An aspartate in a surface loop lies at the centre of this site on a DNA-binding XRE family transcriptional regulator from Hungatella. The binder is a nanobody, and all of its structures and binding effects come from computation, not from experiment.

Target sequence: MKKATFGGRVQERREELHYTQEALAEVLGLSYNFIVALEGDRKKPSIQTFTKLINVLDVSADWLLGIEPSEHRKEREERFKYIDEKIGDLSITAQDRILTVVETMINYETRMDAKRQEK

Starting nanobody: DVQLVESGGGLVQAGGSLRLSCAASGFTISSYNMYWGRQAPGKGREWVSGIYKIEDATAYASSVKGRFTISRDNAKNTLYLQMNNLKPEDTALYYCARLSRLSGGKGDIYWGQGTQVTVSS

Structure prediction before any mutation:
Amino acid sequence: MKKATFGGRVQERREELHYTQEALAEVLGLSYNFIVALEGDRKKPSIQTFTKLINVLDVSADWLLGIEPSEHRKEREERFKYIDEKIGDLSITAQDRILTVVETMINYETRMDAKRQEK
Amino acid sequence: DVQLVESGGGLVQAGGSLRLSCAASGFTISSYNMYWGRQAPGKGREWVSGIYKIEDATAYASSVKGRFTISRDNAKNTLYLQMNNLKPEDTALYYCARLSRLSGGKGDIYWGQGTQVTVSS
């Protein structure tokens, strides 16, 4: 499976959803041969076809284009979501205090990184 | 909780009809792409028909086109599959599925438990 290419990602998701290439072509209003060529990276979709693809395959545009954030970035985003939810349960004053501490720590770390790079 | 409960299966003679239902709870079916799949004994899962939230567009596998009709009743939050002119090769466990993207990337697939359709000759 060509997970590193556009066509490979189309094929991967199509198979997960149990579409045949004929079925996907039917849903998109395209020929079977076009789907085969698309998955083989021999053809590129129009913008209209791409928009239908992400909807029918239920994927983000970024995923289909291969512009995924790193796994480390995904994990960081999940941690921030949890923190945001917990902070939201607090008073406005408590939220401001916590955010001020976070901003102060970010400023400190930024200065330390800049200082390290000057040397 | 997201739930999908299929019903309406059973034993039917070839040439007969059945209407399958998929009752959804925990979400609004009109906000998602939905489809019916089936799994015949000893075979992998096969997509049968889908209904897409944009314009309520419908699509069918070639093996069932003209015989099956997918629809939904938004007031009852229920997906349907009307199956006419049933054939023995339509014998399978039929299940509905909801597609949803919870975050970026690929959406999760939520499956029902399925309802058995058996077509005798």

Residues are numbered sequentially along each chain, not by an antibody scheme. At the start, the nanobody's CDR3 loop uses its backbone to hydrogen-bond with that aspartate, Asp58, and with target Arg13 and Ser60. Binder Trp47 and Tyr52 lie against target Tyr19 and Val27.

Each candidate changes the nanobody and is compared with its parent, the best design so far. Changes carry forward only when a candidate becomes the new parent.

## Position 99

What does tyrosine in place of Leu99 do in CDR3?

It is predicted to impair binding. Leucine rests against target Leu17 and Asp58. The larger ring may be hard to fit in this version of the loop, but the candidate has no reliable modelled pose to confirm that.

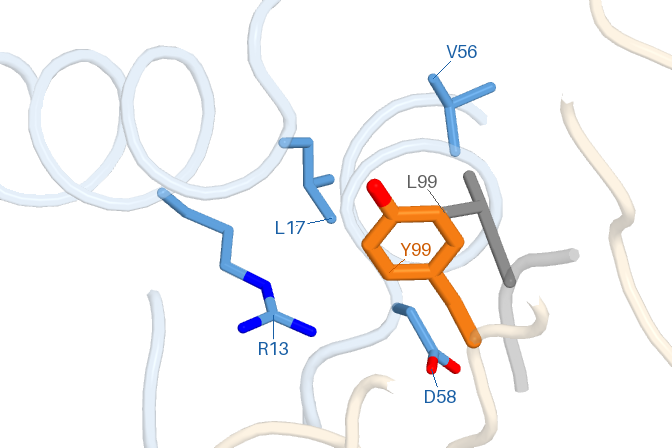
Tyrosine in place of Leu99 near target Leu17 and Asp58, with the old side chain gray, the new one orange and target residues blue. Each close-up shows one of several predicted models, with close polar atoms joined by dashes; only those that persist from model to model count as bonds in the text.

## Positions 100 and 109

What if asparagine stands in place of both Ser100 and Ile109?

The candidate is predicted to bind more weakly. In the parent, the Ser100 backbone hydrogen-bonds to target Asp58, and Ile109 touches target Leu17. A polar amide may suit that leucine poorly, though the new pose is uncertain and neither change is tested alone.

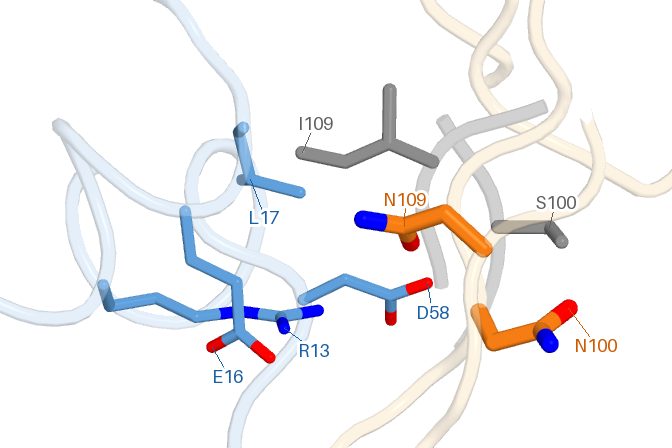
Asparagines in place of Ser100 and Ile109, near target Leu17 and Asp58.

## Position 105

How does asparagine in place of Gly105 fare?

Predicted binding is about the same. This CDR3 residue keeps its backbone pairing with target Ser60 and now reaches target Trp63. Meanwhile, binder Lys106 loses its packing against target Glu16 and nears the like-charged Arg13, which may offset the gain.

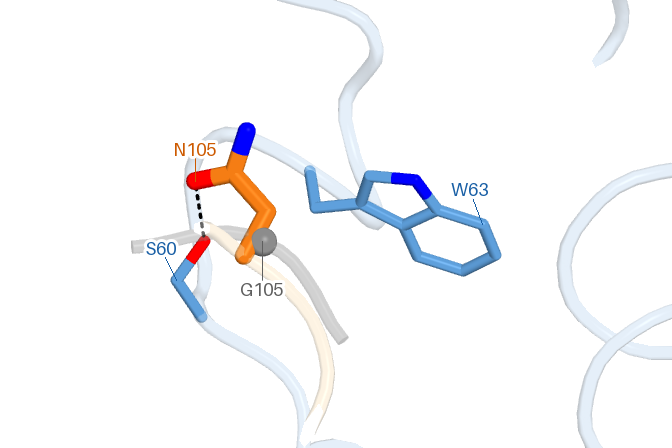
Asparagine in place of Gly105, beside target Ser60 and Trp63.

## Positions 59 and 100

What comes of threonine in place of Ala59, with methionine in place of Ser100?

The predicted effect is negative. Ala59 in CDR2 sits against target Val27, while the Ser100 backbone bonds to target Asp58. Both replacements are larger and could crowd the interface, but without a dependable pose or separate tests the cause stays open.

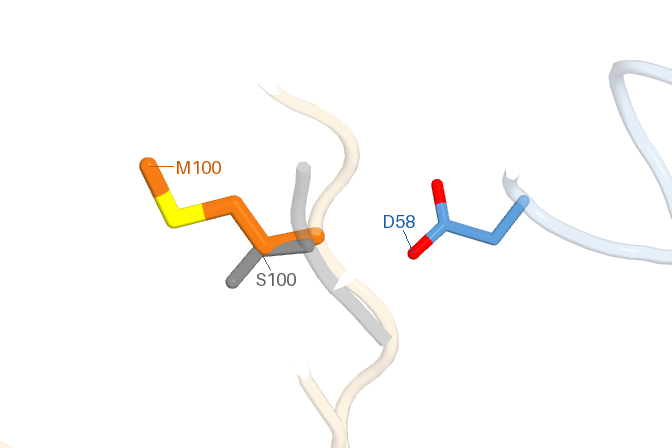
Methionine in place of Ser100 near target Asp58, with the candidate laid onto the parent's pose.

## Position 35

What happens with isoleucine in place of Tyr35 in CDR1?

Predicted binding hardly moves. The hydrogen bond to the backbone of target Leu17 disappears, and isoleucine only grazes target Tyr19. Either that bond contributes little, or a new salt bridge from binder Arg98 to target Glu85 compensates.

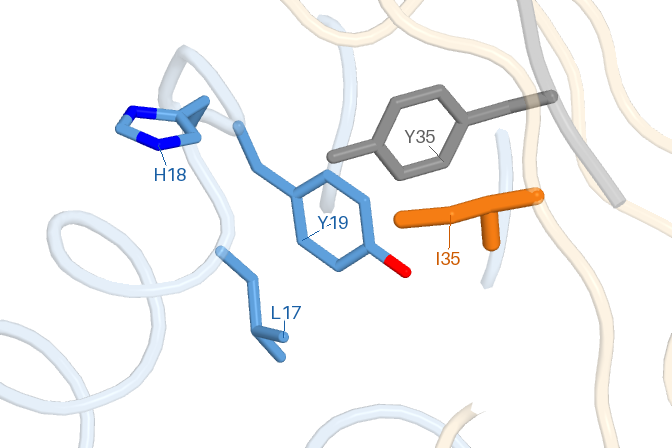
Isoleucine in place of Tyr35, near target Leu17, His18 and Tyr19.

## Position 54

How does valine in place of Ile54 compare?

The predicted effect is neutral. This CDR2 isoleucine only brushes target Asn55, and the shorter valine makes no lasting contact, so there seems to be little to lose.

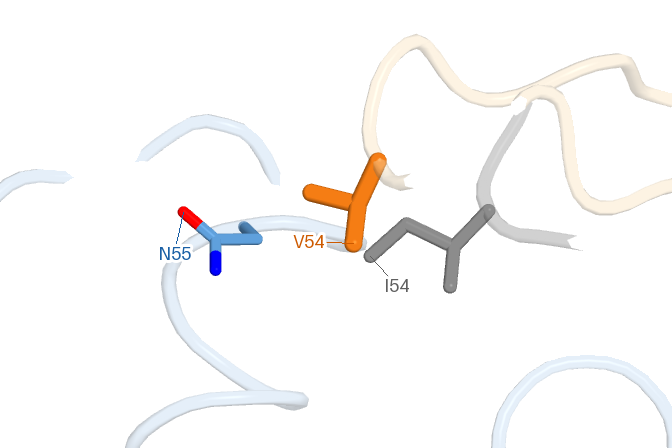
Valine in place of Ile54, near target Asn55.

## Position 57

What does leucine in place of Ala57 do?

It is predicted to improve binding, and the candidate becomes the parent. Alanine has no consistent contact, whereas leucine reaches from CDR2 to target Val27, plausibly burying more of that nonpolar side chain. Nearby, binder Ile54 settles against target Lys52 and binder Glu55 forms a salt bridge with the same lysine, although binder Leu99 loses touch with target Leu17.

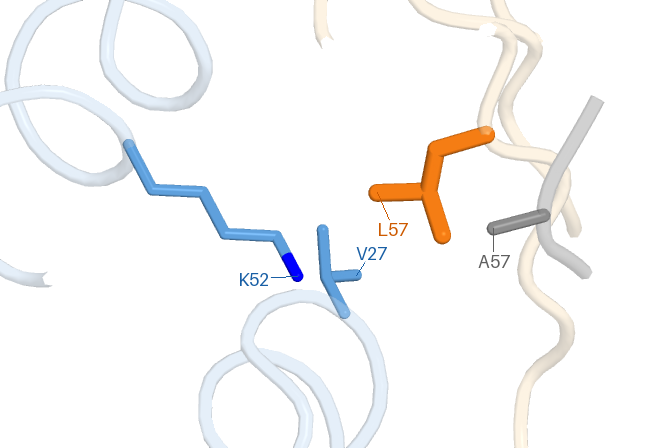
Leucine in place of Ala57, with target Val27 and Lys52.

## Position 98

What follows from methionine in place of Arg98?

Binding is predicted to stay level. Arginine skims target Glu85 and methionine has no stable partner, suggesting that this charge matters little. Binder Leu99 regains target Leu17, while binder Ser100 loses its backbone bond to target Asp58.

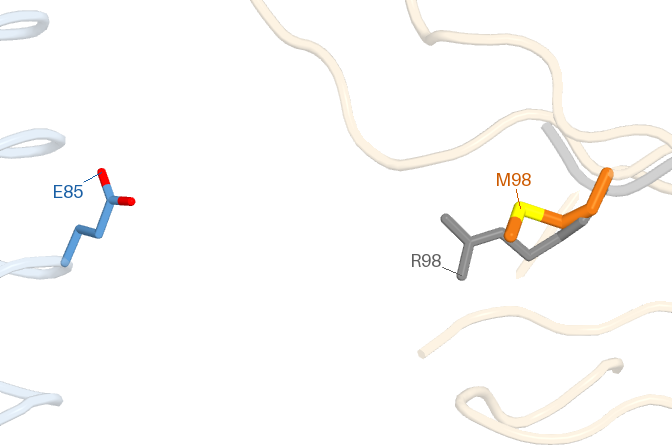
Methionine in place of Arg98, near target Glu85.

## Position 103

How does alanine in place of Ser103 turn out?

It makes no clear difference to predicted binding. Serine leans on target Lys81, which alanine scarcely reaches, and binder Tyr52 slips off target Val56. Neither contact appears decisive in this parent.

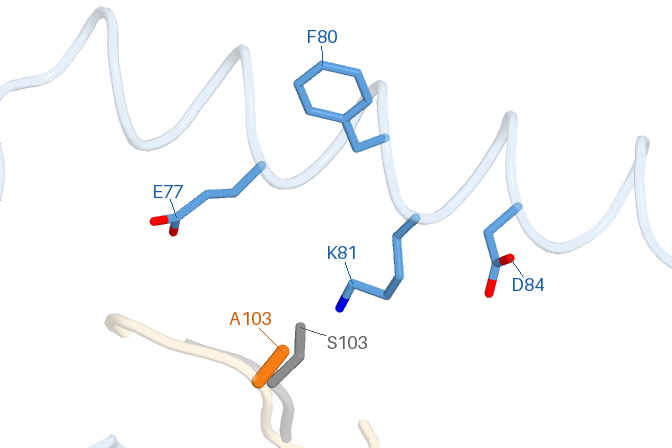
Alanine in place of Ser103, near target Glu77, Phe80, Lys81 and Asp84.

## Position 52

What is the effect of methionine in place of Tyr52?

The candidate is predicted to bind far more weakly. This CDR2 tyrosine hydrogen-bonds to target Tyr19 and lies against target Val27 and Val56. Methionine has neither the hydroxyl nor the flat ring, a likely reason for the loss, though its own placement is unresolved.

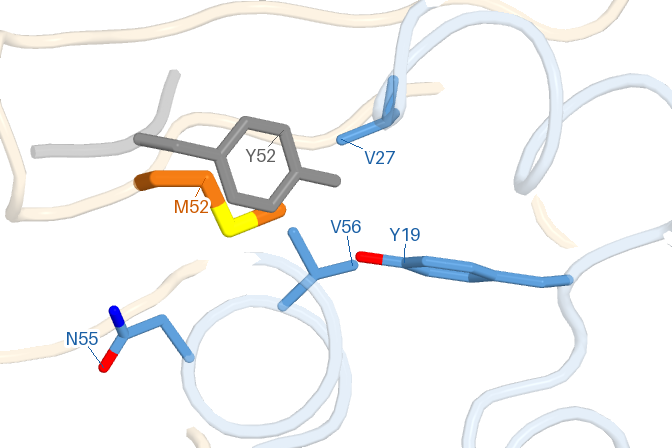
Methionine in place of Tyr52, among target Tyr19, Val27 and Val56.

## Positions 102 and 109

What about aspartate in place of Leu102, with asparagine in place of Ile109?

The pair is predicted to impair binding. Leu102 covers target Asp58 and Val59, and Ile109 meets target Leu17. Both changes remove nonpolar surface, and the new aspartate could repel Asp58. No trustworthy pose emerges, so these remain possibilities.

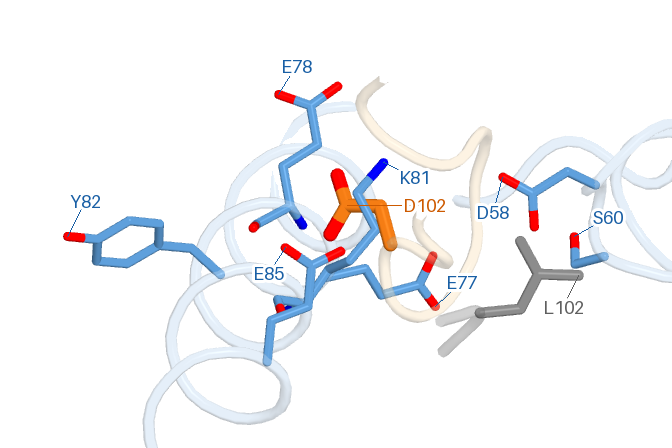
Aspartate in place of Leu102 near target Asp58 and Ser60, with the candidate laid onto the parent's pose.

## Positions 101 and 102

What do histidine in place of Arg101 and proline in place of Leu102 do together?

The candidate is predicted to bind far more tightly and becomes the parent. Arginine makes only glancing contact with target Glu85, Gly88 and Asp89, whereas the His101 backbone hydrogen-bonds to target Asp58. Proline keeps leucine's contacts with target Asp58 and Val59, and its ring may hold CDR3 in a suitable shape. The credit belongs to the pair.

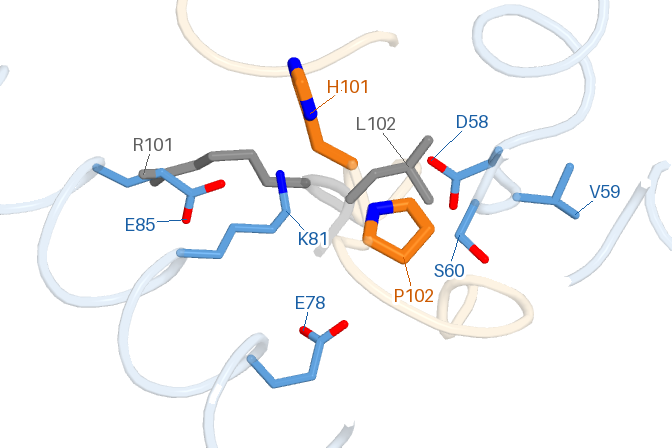
Histidine in place of Arg101 and proline in place of Leu102 near target Asp58 and Val59, with the old binder laid onto the new pose.

## Positions 102 and 107

How does glutamate in place of Pro102 fare alongside leucine in place of Gly107?

The predicted effect is strongly negative. Glutamate gives up proline's contacts with target Asp58 and Val59. Leucine lies against target Arg13, Glu16 and Leu17, but glycine's backbone bonds to Arg13 and Asp58 are gone. The nanobody shifts and loses its salt bridge to target Lys52. Either change could be responsible.

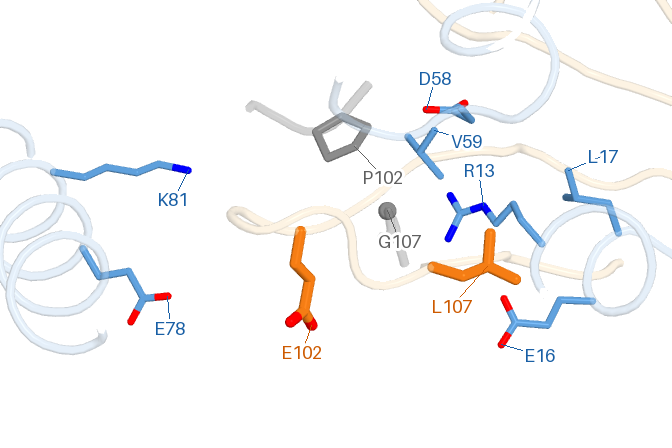
Glutamate in place of Pro102 and leucine in place of Gly107, near target Arg13, Leu17 and Asp58.

## Positions 103 and 105

What results from alanine in place of Ser103 plus threonine in place of Gly105?

Together they are predicted to impair binding severely. Position 103 stays at the margin and Thr105 keeps the backbone bonds to target Ser60, so local contacts explain little. Elsewhere, binder His101 and Asn33 lose hydrogen bonds to target Asp58 and Asn55, respectively, although a salt bridge to target Lys81 appears. Branched threonine may strain the loop, but it is not tested alone.

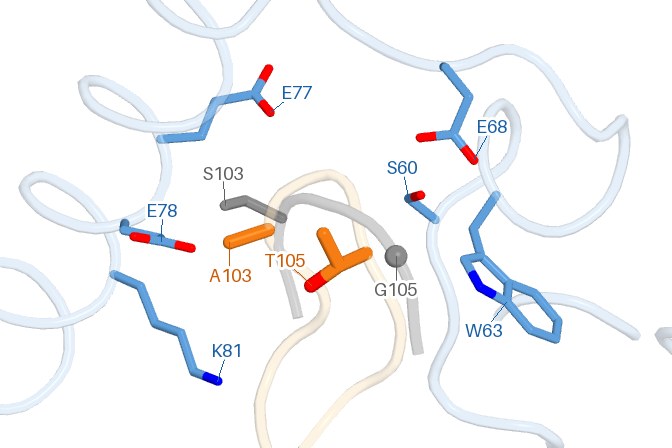
Alanine in place of Ser103 and threonine in place of Gly105, near target Ser60, Trp63 and Glu77.

## Position 100

What does proline in place of Ser100 do?

This candidate is predicted to bind much more weakly. Proline touches target Leu17 but has no backbone NH to donate, which probably explains the lost bond to target Asp58. The nanobody also moves on the target, and binder Asn33, Tyr35 and Arg45 lose contacts with target Asn55, Leu17 and His18, respectively.

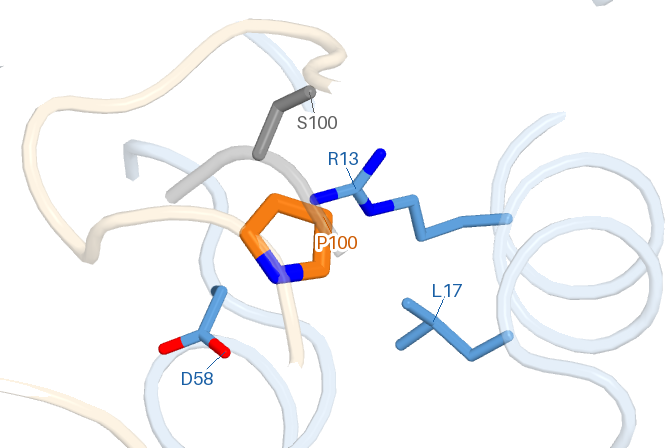
Proline in place of Ser100, near target Arg13, Leu17 and Asp58.

## Position 102

How does arginine in place of Pro102 compare?

The predicted effect is large and negative. Proline fits against target Asp58 and Val59, while arginine merely brushes Asp58 and Ser60. A charge opposite to the aspartate's seems a poor substitute for close nonpolar packing.

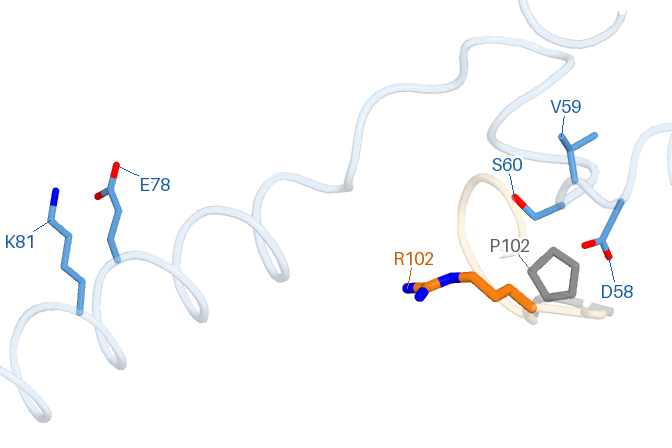
Arginine in place of Pro102, near target Asp58, Val59 and Ser60.

## Position 104

What happens with tryptophan in place of Gly104?

Predicted binding is essentially unchanged. Glycine hardly meets target Ser60, whereas tryptophan spreads over target Asp62, Trp63, Glu68, Pro69 and Lys74. The contacts do not explain the result, though covering charged residues may cost as much as the packing gains.

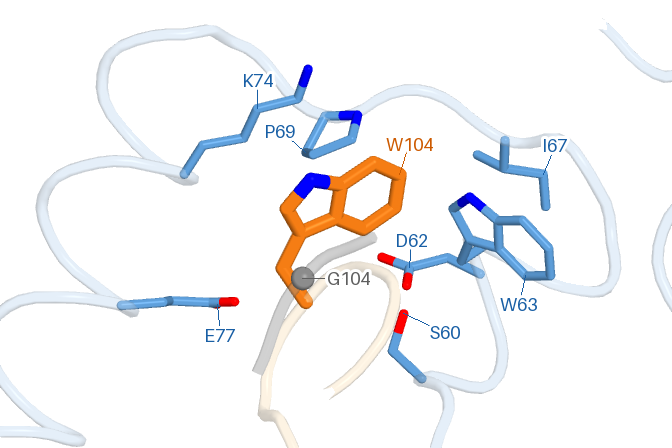
Tryptophan in place of Gly104, near target Asp62, Trp63, Pro69 and Lys74.

## Position 99 in a different parent

What does tyrosine in place of Leu99 do in the current parent?

It is predicted to improve binding, and the change is kept. Here leucine contacts only target Asp58. Tyrosine lies against target Val56 and Asp58, and hydrogen-bonds to target Tyr19 and the Val56 backbone. The same change has a negative predicted effect in the starting design, so the intervening changes at 57, 101 and 102 presumably help the ring find its place.

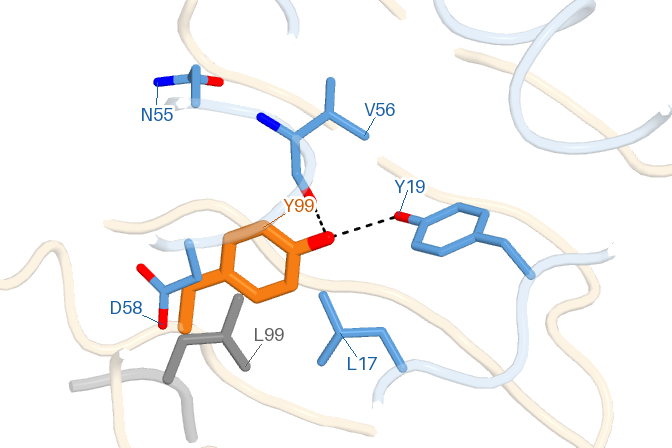
Tyrosine in place of Leu99, among target Tyr19, Val56 and Asp58.

## The resulting design

The best design overall has leucine in place of Ala57, tyrosine in place of Leu99, histidine in place of Arg101 and proline in place of Leu102. It is predicted to bind far more tightly than the start, with a confidently modelled interface.

Final nanobody: DVQLVESGGGLVQAGGSLRLSCAASGFTISSYNMYWGRQAPGKGREWVSGIYKIEDLTAYASSVKGRFTISRDNAKNTLYLQMNNLKPEDTALYYCARYSHPSGGKGDIYWGQGTQVTVSS

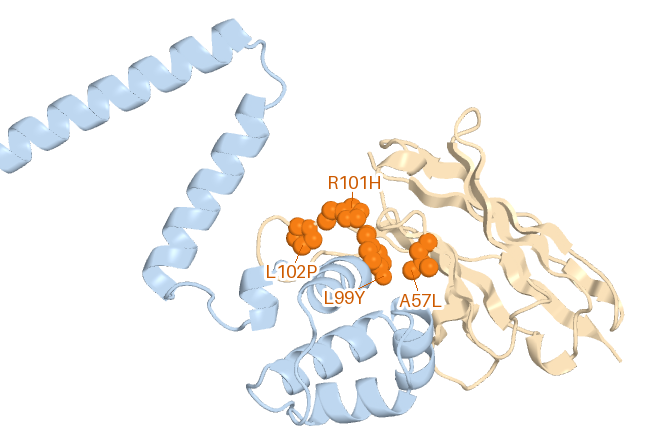
The whole final complex, with the target pale blue, the binder pale orange and side chains that differ from the start as orange spheres.

## What does this target want from a binder?

The predictions favor a CDR3 whose backbone can hydrogen-bond to target Asp58, Ser60 and Arg13, through binder Ser100, His101, Gly105 and Gly107. They favor compact, nonpolar Pro102, paired with His101, against target Asp58 and Val59.

Around target Tyr19, Val27 and Val56, they favor nonpolar packing with well-placed hydroxyls: binder Tyr52, Leu57 and, with the other retained changes present, Tyr99. Binder Arg45, Trp47 and Trp111 meet target His18, binder Ile109 covers target Leu17, and binder Lys65 and Lys106 pair with target glutamates, though no candidate isolates these contributions.

The predictions argue against methionine at binder position 52, proline at 100 and arginine at 102. Leucine at 107, threonine at 59 or 105, asparagine at 100 or 109, methionine at 100 and acids at 102 are suspect, but appear only in paired changes. The single changes at 35, 54, 98, 103 and 104 leave predicted binding about level, even where a large side chain adds contact.